The target is a cupin type-1 domain-containing protein from Saprolegniaceae, or possibly one domain of it: MLRNTSTCSEPLALGAKRGCPRVVFPLVTEAGFDMGLETVPSRSRVPLHFHDDKDEVIVVLRGTAIININGEEARATCGDLVFIRRGQSHEIRNEGDDELLFSWSFSQSRATFADSLTAKDLDLV

The starting design is a 79-residue minibinder: MKVFLKVRIGDKIKDLTYDSDAKDKNEFKYELVRLLIKARDDKKALEEILEFLKRARDAGPSPFLEKMIKIVEEALSAQ

Modelled complex:
């Protein structure tokens, strides 16, 4: 019924070896959806990357994010929505003292968050 | 076609199935990523996962499988 960070049985802990620790919570990855939540600790980030094949919507739920899209930056807080088109390079930084929590959603179910991950994200290199 | 993996990671045995005929492979993708996270730093497990991914690709290729093969090859190179 309700899904949140506490109900996700196997969250994805990413980026610790590269100084970018964060946790991804895939919550609905069926019925045409690929969406969930993500937590970014104080002073961590989602490093610069882009997606060739899907668009992304992010909604900030708690904390403050510095959103960089193609070099343009904005500060986002609770209730702000960020639309990231395919091909746009983006980074999400948490420069605050509190944990950043946001939702993420991708526009196409065939290409999931899992398709976007790199060896560096998975701490395999 | 179904391709099976059974791999030891630490003290635990993990199972994964690839079904090339499945219409929705999202759960498989997330389960594979979870398995790779658990298999960090475990060269033998990563080698077994790589062999499984190659068998899965032969059964039903996809861009996801090609990417995961490259990721595991990169990880093994770095070990």
């Amino acid at each position: 019924m309700l899904r949140n960070t506490s109900t996700c049985s196997e969250p994805l802990a990413l980026g610790a070896k590269r100084g970018c620790p964060r946790v991804v919570f895939p919550l609905v990855t069926e019925a045409g959806f690929d969406m969930g939540l993500e937590t970014v600790p104080s002073r961590s980030r989602v490093p610069l990357h882009f997606h060739d094949d899907k668009d992304e919507v992010i909604v900030v739920l708690r904390g403050t994010a510095i959103i960089n899209i193609n070099g343009e930056e904005a500060r986002a807080t609770c209730g702000d929505l960020v639309f990231i088109r395919r091909g746009q390079s983006h980074e999400i930084r948490n420069e605050g003292d509190d944990e950043l929590l946001f939702s993420w959603s991708f526009s196409q179910s065939r290409a999931t968050f899992a398709d976007s991950l790199t060896a560096k994200d998975l701490d395999l290199v | 076609m179904k391709v099976f993996l059974k791999v030891r990671i630490g003290d635990k045995i993990k199972d994964l199935t690839y079904d090339s005929d499945a219409k929705d492979k999202n759960e498989f993708k997330y389960e594979l990523v979870r398995l790779l996270i658990k298999a960090r730093d475990d060269k033998k497990a990563l080698e077994e996962i790589l062999e499984f991914l190659k068998r899965a690709r032969d059964a039903g290729p996809s861009p996801f499988l090609e990417k995961m093969i490259k990721i595991v090859e990169e990880a093994l190179s770095a070990q």

The binder's first helix lies across a hydrophobic stretch of the target that includes Leu12, Pro26, Ala114 and Leu122, bordered by acidic residues such as Glu10, Asp115 and Asp123. Its third helix runs along the target's C-terminal segment, from Ala114 to Val125.

All structures here are computed, and every verdict on binding comes from prediction rather than measurement. Each variant is built on the incumbent, the best design so far, and compared with it. Substitutions always refer to the binder.

## Variant 1: R34Y

Arg34, in the binder's first helix, packs against the target's Glu10 and Leu12 and hydrogen-bonds to the Glu10 backbone. With R34Y, predicted affinity rises sharply, and this variant becomes the incumbent.

Tyrosine gives up the hydrogen bond but covers Pro11 as well as Glu10 and Leu12. A flat ring probably suits this surface better than a flexible, charged chain, even though the binder's Lys38 loses its salt bridge to Glu10.

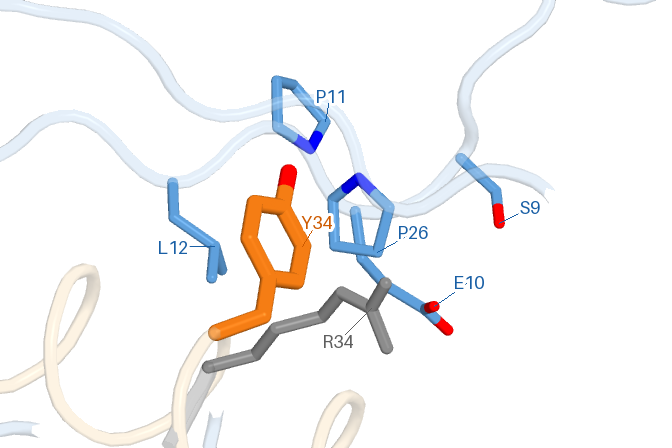
R34Y beside the target's Glu10, Pro11 and Leu12, with the old side chain gray, the new one orange and target residues blue. In every panel, a dashed line is a polar contact in that particular model; the text counts only contacts that most of the models share.

## Variant 2: Y30I/Y34W/I71L

The binder's Tyr30 nestles among the target's Leu12, Pro26, Thr29 and residues 112 to 114, hydrogen-bonding to Asp34 and the Phe113 backbone. Tyr34 covers target residues 10 to 12, and Ile71 meets Thr118 and Ala119. Y30I/Y34W/I71L is predicted to bind far more weakly than the incumbent.

No reliable bound arrangement emerges. Isoleucine cannot reproduce Tyr30's hydrogen bonds, making it a plausible culprit, but the substitutions cannot be separated.

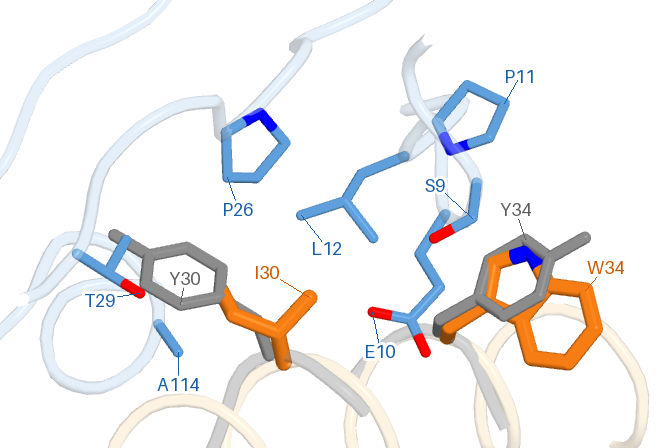
Y30I and Y34W, with the target's Pro11, Leu12, Pro26, Thr29 and Ala114.

## Variant 3: I37Q

The binder's Ile37 sits against the target's Leu12 and Leu122. The I37Q variant loses affinity in the prediction.

Glutamine keeps touching Leu12 and hydrogen-bonds to the Ala13 backbone, but leaves Leu122, while the binder's Arg40 loses its salt bridge to Asp123. The new hydrogen bond apparently does not repay the cost of putting a polar group between leucines.

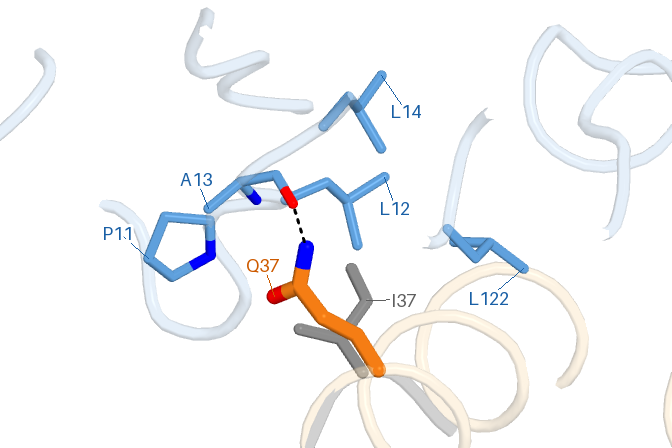
I37Q among the target's Leu12, Ala13 and Leu122.

## Variant 4: I37Q/R40K

Here the substitution of leucine-facing Ile37 is paired with one at Arg40, a binder loop residue that packs on the target's Asp123 and Leu124 and forms a salt bridge with the former. Against the incumbent, I37Q/R40K is expected to bind worse.

Gln37 now hydrogen-bonds to the backbones of Ala13 and Leu122 but loses Leu12, and Lys40 only grazes the target. Since I37Q is unfavorable alone, this says little about the lysine.

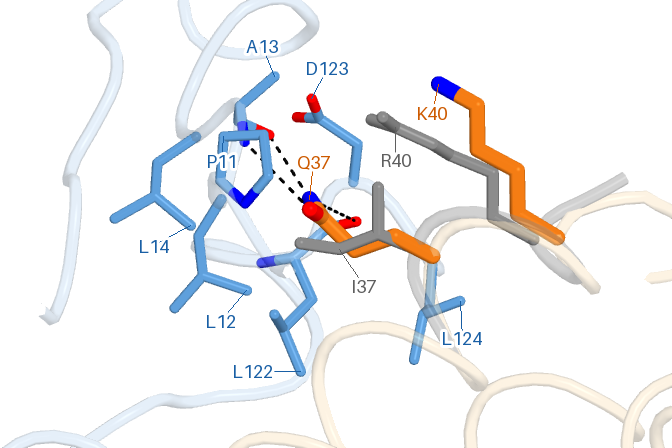
I37Q and R40K near the target's Leu12, Ala13, Leu122, Asp123 and Leu124.

## Variant 5: L36Y/F64Y/E74I

The binder's Leu36 rests on the target's Leu124, Phe64 on Ala114 and Asp115, and Glu74 on Val125. Following L36Y/F64Y/E74I, the modelled complex shows severely impaired binding.

The binder cannot be placed with confidence, so there are no contacts to explain why. The tyrosines might crowd the interface or bury their hydroxyls without partners.

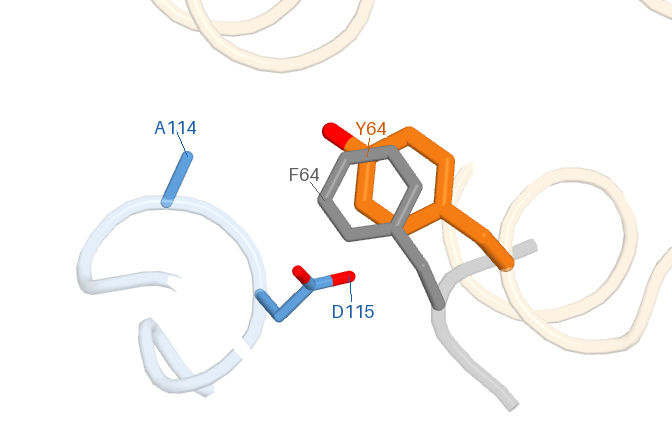
F64Y next to the target's Ala114 and Asp115.

## Variant 6: E31L/Y34K/L36F

The binder's Glu31 lies near the like-charged Glu10 of the target, Tyr34 covers residues 10 to 12, and Leu36 touches Leu124. With E31L/Y34K/L36F, affinity will probably fall steeply.

Again the docking is too uncertain to read. Lysine at 34 restores a long, positive chain like the original arginine, so losing the ring is a reasonable suspect, though the larger residue at 36 could also matter.

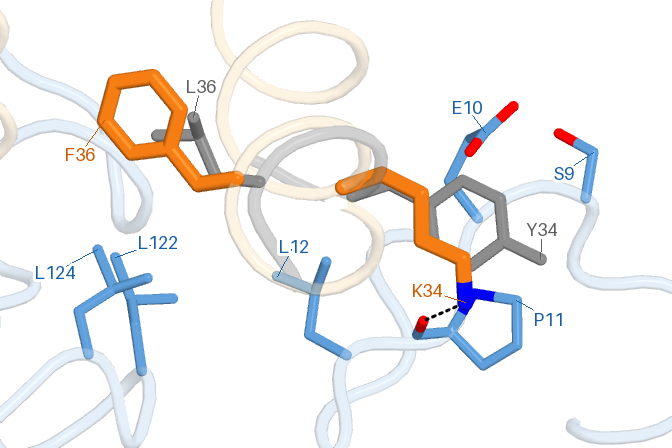
Y34K and L36F, with the target's Glu10, Pro11, Leu12, Leu122 and Leu124.

## Variant 7: K29R/L46Q/E74Q

The binder's Lys29 packs and forms a salt bridge with the target's Asp115, and hydrogen-bonds to the Arg110 backbone. Leu46, in the second helix, brushes Leu124, and Glu74 leans on Val125. K29R/L46Q/E74Q is computed to bind about as strongly as the incumbent, which stays.

Arginine retains only the salt bridge, and both glutamines hardly reach the target. Preserving the charge pair may be enough at position 29.

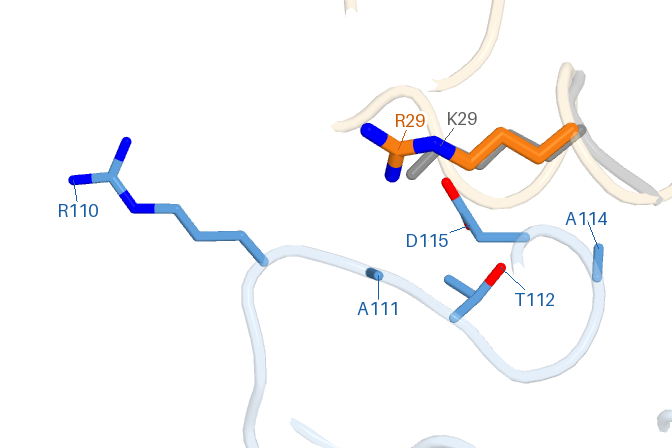
K29R near the target's Arg110 and Asp115.

## Variant 8: E31K/V33F/A78S

The binder's Glu31 faces the target's Glu10, Val33 packs on Leu12 and Leu117, and Ala78 skims Val125. The E31K/V33F/A78S variant suffers a large loss of predicted affinity.

Lys31 forms a salt bridge with Glu10, Phe33 additionally reaches Ala114 and Leu122, and Ser78 stays marginal. However, Tyr30 loses its hydrogen bond to the target's Phe113 backbone, and Tyr34 comes off Leu12. The bulky phenylalanine may be wedging its neighbors away, although it is not tested alone.

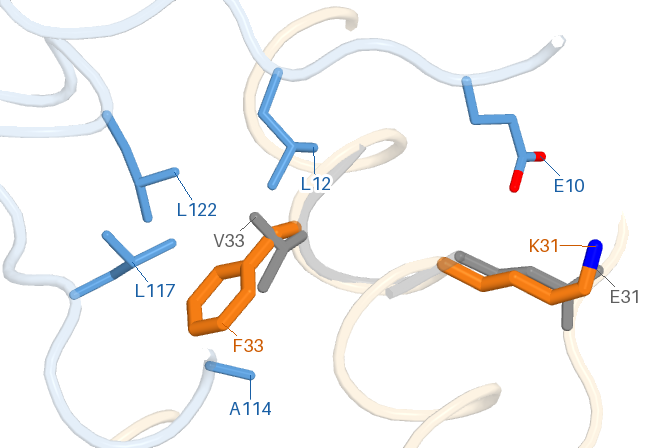
V33F and E31K, with the target's Glu10, Leu12, Ala114, Leu117 and Leu122.

## Variant 9: Y30L

This substitution isolates the binder's Tyr30, with its broad packing and hydrogen bonds to the target's Asp34 and Phe113 backbone. Relative to the incumbent, Y30L binds worse in the model.

Leucine touches only Pro26 and Thr29, and both hydrogen bonds vanish. The pocket seems to need tyrosine's reach and polar tip, which hydrophobicity alone cannot supply.

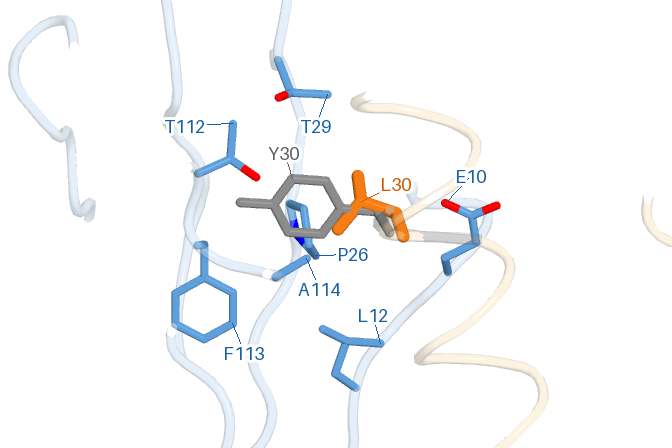
Y30L amid the target's Leu12, Pro26, Thr29, Thr112, Phe113 and Ala114.

## Variant 10: I37Q/I71V

The binder's Ile37 spans the target's Leu12 and Leu122, while Ile71, in the third helix, contacts Thr118 and Ala119. After I37Q/I71V, the complex shows weaker predicted binding.

Val71 keeps only Ala119. Gln37 touches both leucines and hydrogen-bonds to the Ala13 backbone, which suggests that staying in contact is insufficient when the side chain is polar.

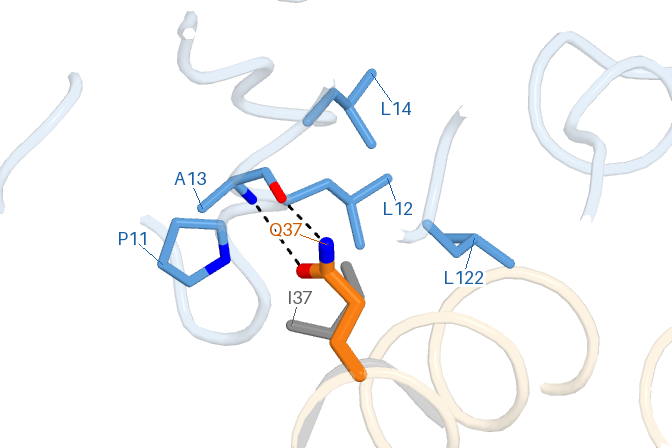
I37Q with the target's Leu12, Ala13 and Leu122.

## Variant 11: I37R

A charged residue now replaces the binder's Ile37 between the target's Leu12 and Leu122. With I37R, affinity is expected to decrease.

Arginine hydrogen-bonds to the Ala13 backbone and forms a salt bridge with Asp123, but the binder's Arg40 loses that same partner. Leu12 is also abandoned. As with glutamine, polar contacts appear to be a poor trade for isoleucine's nonpolar fit.

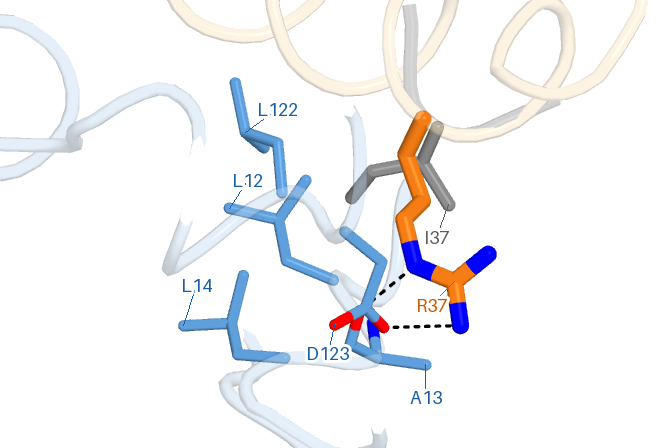
I37R alongside the target's Leu12, Ala13, Leu122 and Asp123.

## Variant 12: S20A/E31R

Ser20 sits in a binder loop with no lasting target contact, and Glu31 lies close to the target's Glu10. S20A/E31R is predicted to bind more strongly and becomes the incumbent.

Ala20 remains off the interface, while Arg31 forms a salt bridge with Glu10. Turning repulsion into attraction is the likeliest explanation, though neither substitution is isolated. Lys31 made the same bridge in variant 8, so the loss there may have come from its companions.

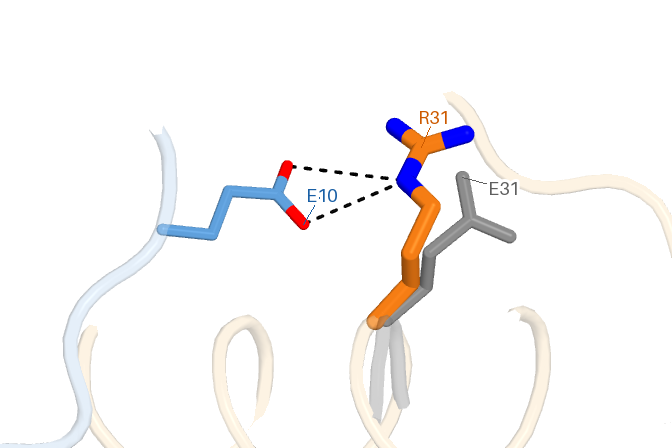
E31R facing the target's Glu10.

## Variant 13: E27K/R40K/I71V

The binder's Glu27 only grazes the target's Thr29. In this incumbent, Arg40 pairs with Asp123 and hydrogen-bonds to the Ala13 and Leu122 backbones, while Ile71 touches Thr118 and Ala119. The E27K/R40K/I71V variant gains predicted affinity and takes over as incumbent.

Lys27 forms a salt bridge with the target's Glu30. Lys40 gives up arginine's polar contacts, and Val71 keeps only Ala119. Elsewhere, the binder's Leu36 shifts from Leu124 to Leu122, Lys67 gains a hydrogen bond to the Ser116 backbone, and Glu74 reaches Ala119. The new charge pair and this resettling could both contribute, so the credit belongs to the combination.

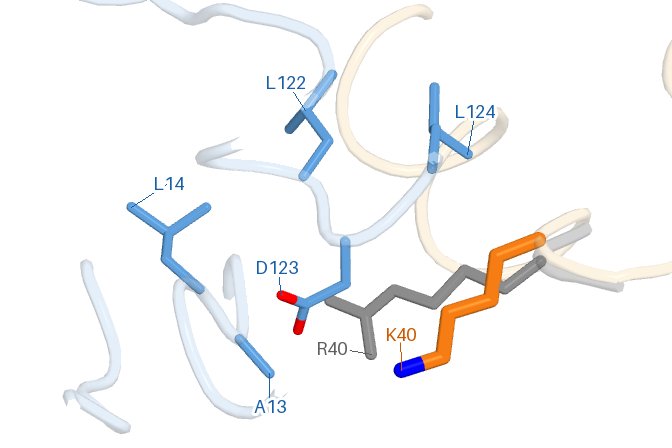
R40K near the target's Ala13, Leu122, Asp123 and Leu124.

## Variant 14: K23R

Lys23, in a binder loop, has no persistent contact with the target. Compared with the incumbent, K23R binds about equally well in the prediction and is not kept.

Arginine finds no partner either, as might be expected of a charge-preserving swap away from the interface.

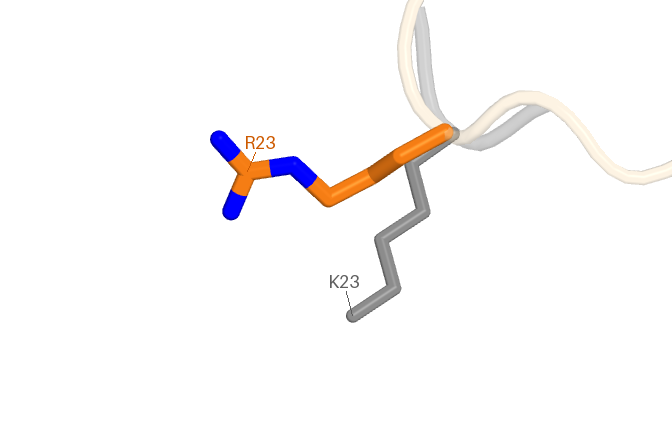
K23R, with no target residue close enough to draw.

## Variant 15: N26G/I37Q/R55A

The binder's Asn26 packs on the target's Thr29 and Thr112, Ile37 on Leu12 and Leu122, and Arg55, in the second helix, makes no regular contact. Following N26G/I37Q/R55A, modelled binding is impaired.

Gly26 largely withdraws from the threonines, and Ala55 stays clear of the target. Gln37 hydrogen-bonds to the Ala13 and Leu122 backbones but loses Leu12. Given its history, the glutamine is the leading suspect.

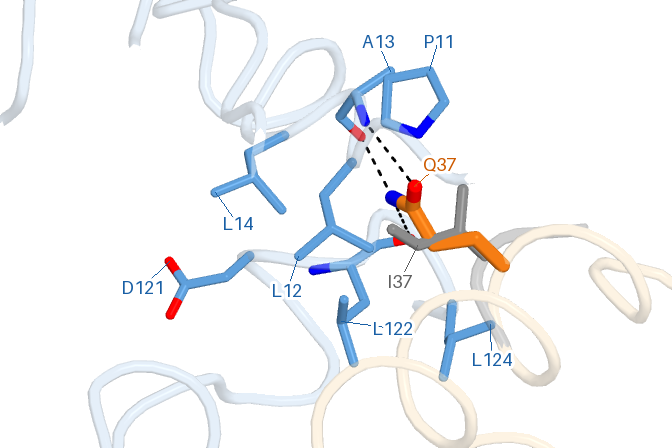
I37Q beside the target's Leu12, Ala13, Leu122 and Leu124.

## Variant 16: N26G

This time the binder's Asn26, resting on the target's Thr29 and Thr112, is replaced alone. With N26G, affinity will probably stay about the same, and the incumbent remains.

Glycine scarcely touches either threonine, but the binder's Asp24 now packs on the target's Glu30 and hydrogen-bonds to its Ala31 backbone, while Lys29 picks up Thr112. These neighbors may compensate for the missing side chain.

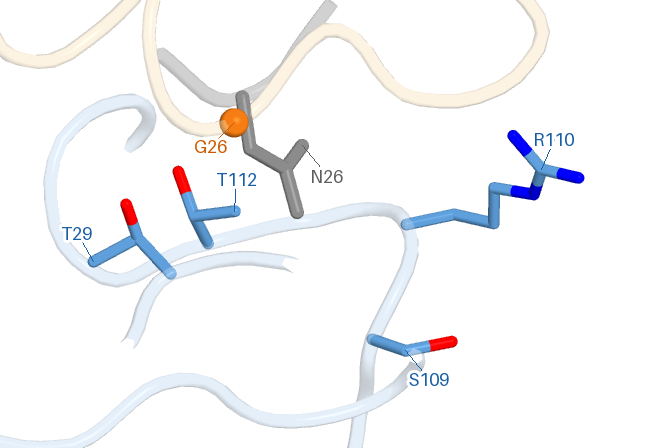
N26G with the target's Thr29 and Thr112.

## Variant 17: N26G/I37Q

This pair removes the binder's Asn26 from the target's two threonines and Ile37 from its two leucines. N26G/I37Q is computed to bind less strongly than the incumbent.

The contacts resemble those of variant 15: Gln37 makes backbone hydrogen bonds but leaves Leu12, and the binder's Leu36 loses Leu122. Because N26G alone is neutral, the comparison points to I37Q.

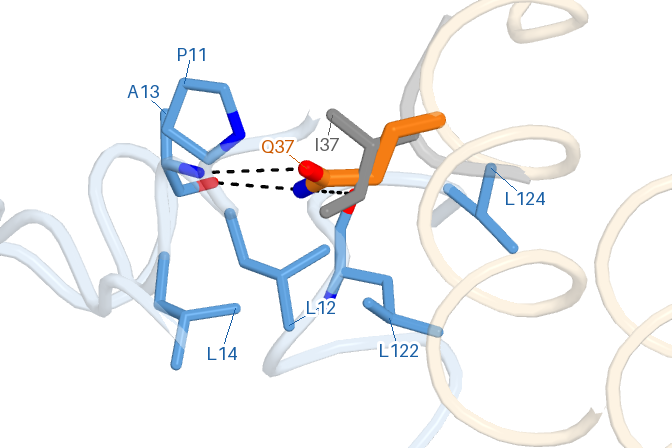
I37Q near the target's Leu12, Ala13 and Leu122.

## Variant 18: G60R

Gly60 lies in the loop before the binder's third helix, without a consistent target contact. The G60R variant keeps roughly the same predicted affinity, leaving the incumbent in place.

Arg60 does not engage the target either. Extra positive charge seems to offer little without an acidic partner in reach.

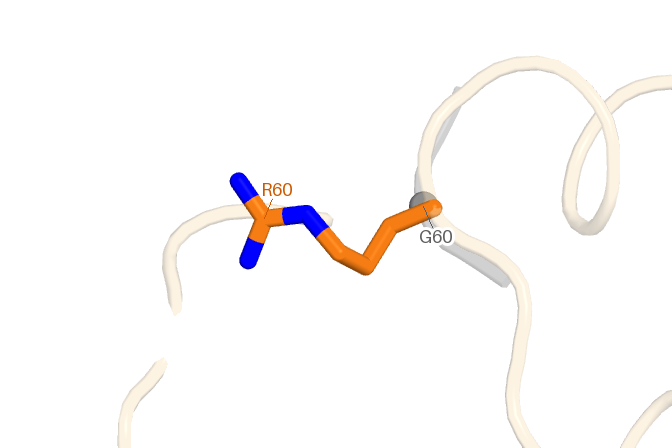
G60R, with no target residue near enough to show.

## Variant 19: N26G/S77A

The binder's Asn26 touches the target's Thr29 and Thr112, whereas Ser77, late in the third helix, has no stable contact. Versus the incumbent, N26G/S77A is expected to bind about equally well and is not adopted.

Ala77 stays off the target, and the binder's Asp24 and Lys29 gain the same contacts as with N26G alone, again suggesting local compensation.

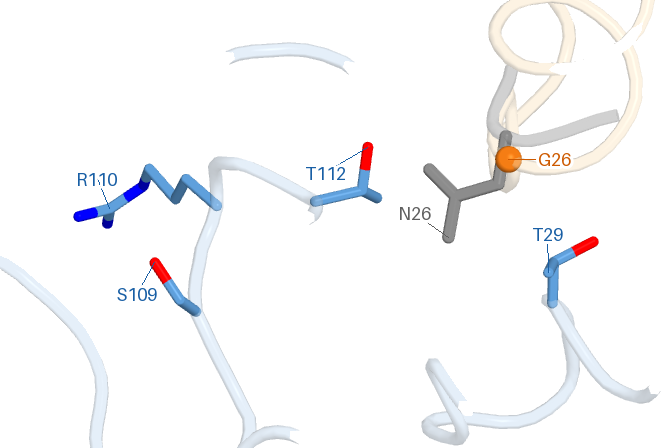
N26G near the target's Thr29 and Thr112.

## The resulting design

The best design is variant 13, which carries S20A/E27K/E31R/R34Y/R40K/I71V. It has a confidently modelled interface and is predicted to bind far better than the start.

Its sequence is: MKVFLKVRIGDKIKDLTYDADAKDKNKFKYRLVYLLIKAKDDKKALEEILEFLKRARDAGPSPFLEKMIKVVEEALSAQ

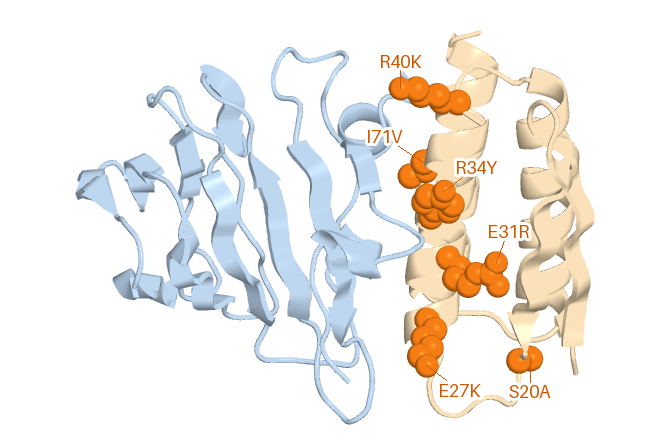
The final complex, with the target pale blue, the binder pale orange and side chains that differ from the start as orange spheres.

## What this target wants

The predictions favor a first helix with a nonpolar core around the target's Leu12. Binder position 30 suits tyrosine, which fills a pocket and hydrogen-bonds to the target's Asp34 and Phe113 backbone. Position 34 also suits tyrosine, lying over Glu10, Pro11 and Leu12. Isoleucine is preferred at 37, flanked by Val33 and Leu36.

Around that core, the favored designs place positive side chains opposite the target's acids: Lys27 at Glu30, lysine or arginine at 29 for Asp115, and Arg31 at Glu10. The third helix adds Phe64 on Ala114, Lys67 along the backbone of target residues 115 to 117, and Val71 on Ala119. Binder positions 23, 26, 60 and 77 tolerate the substitutions tried, and the salt bridge from position 40 appears dispensable.

The predictions argue against trading Tyr30 for an aliphatic residue, or Ile37 for a polar or charged one, even if it adds hydrogen bonds. Aromatic residues at 33 or 36 also deserve caution, though they appear only alongside other substitutions.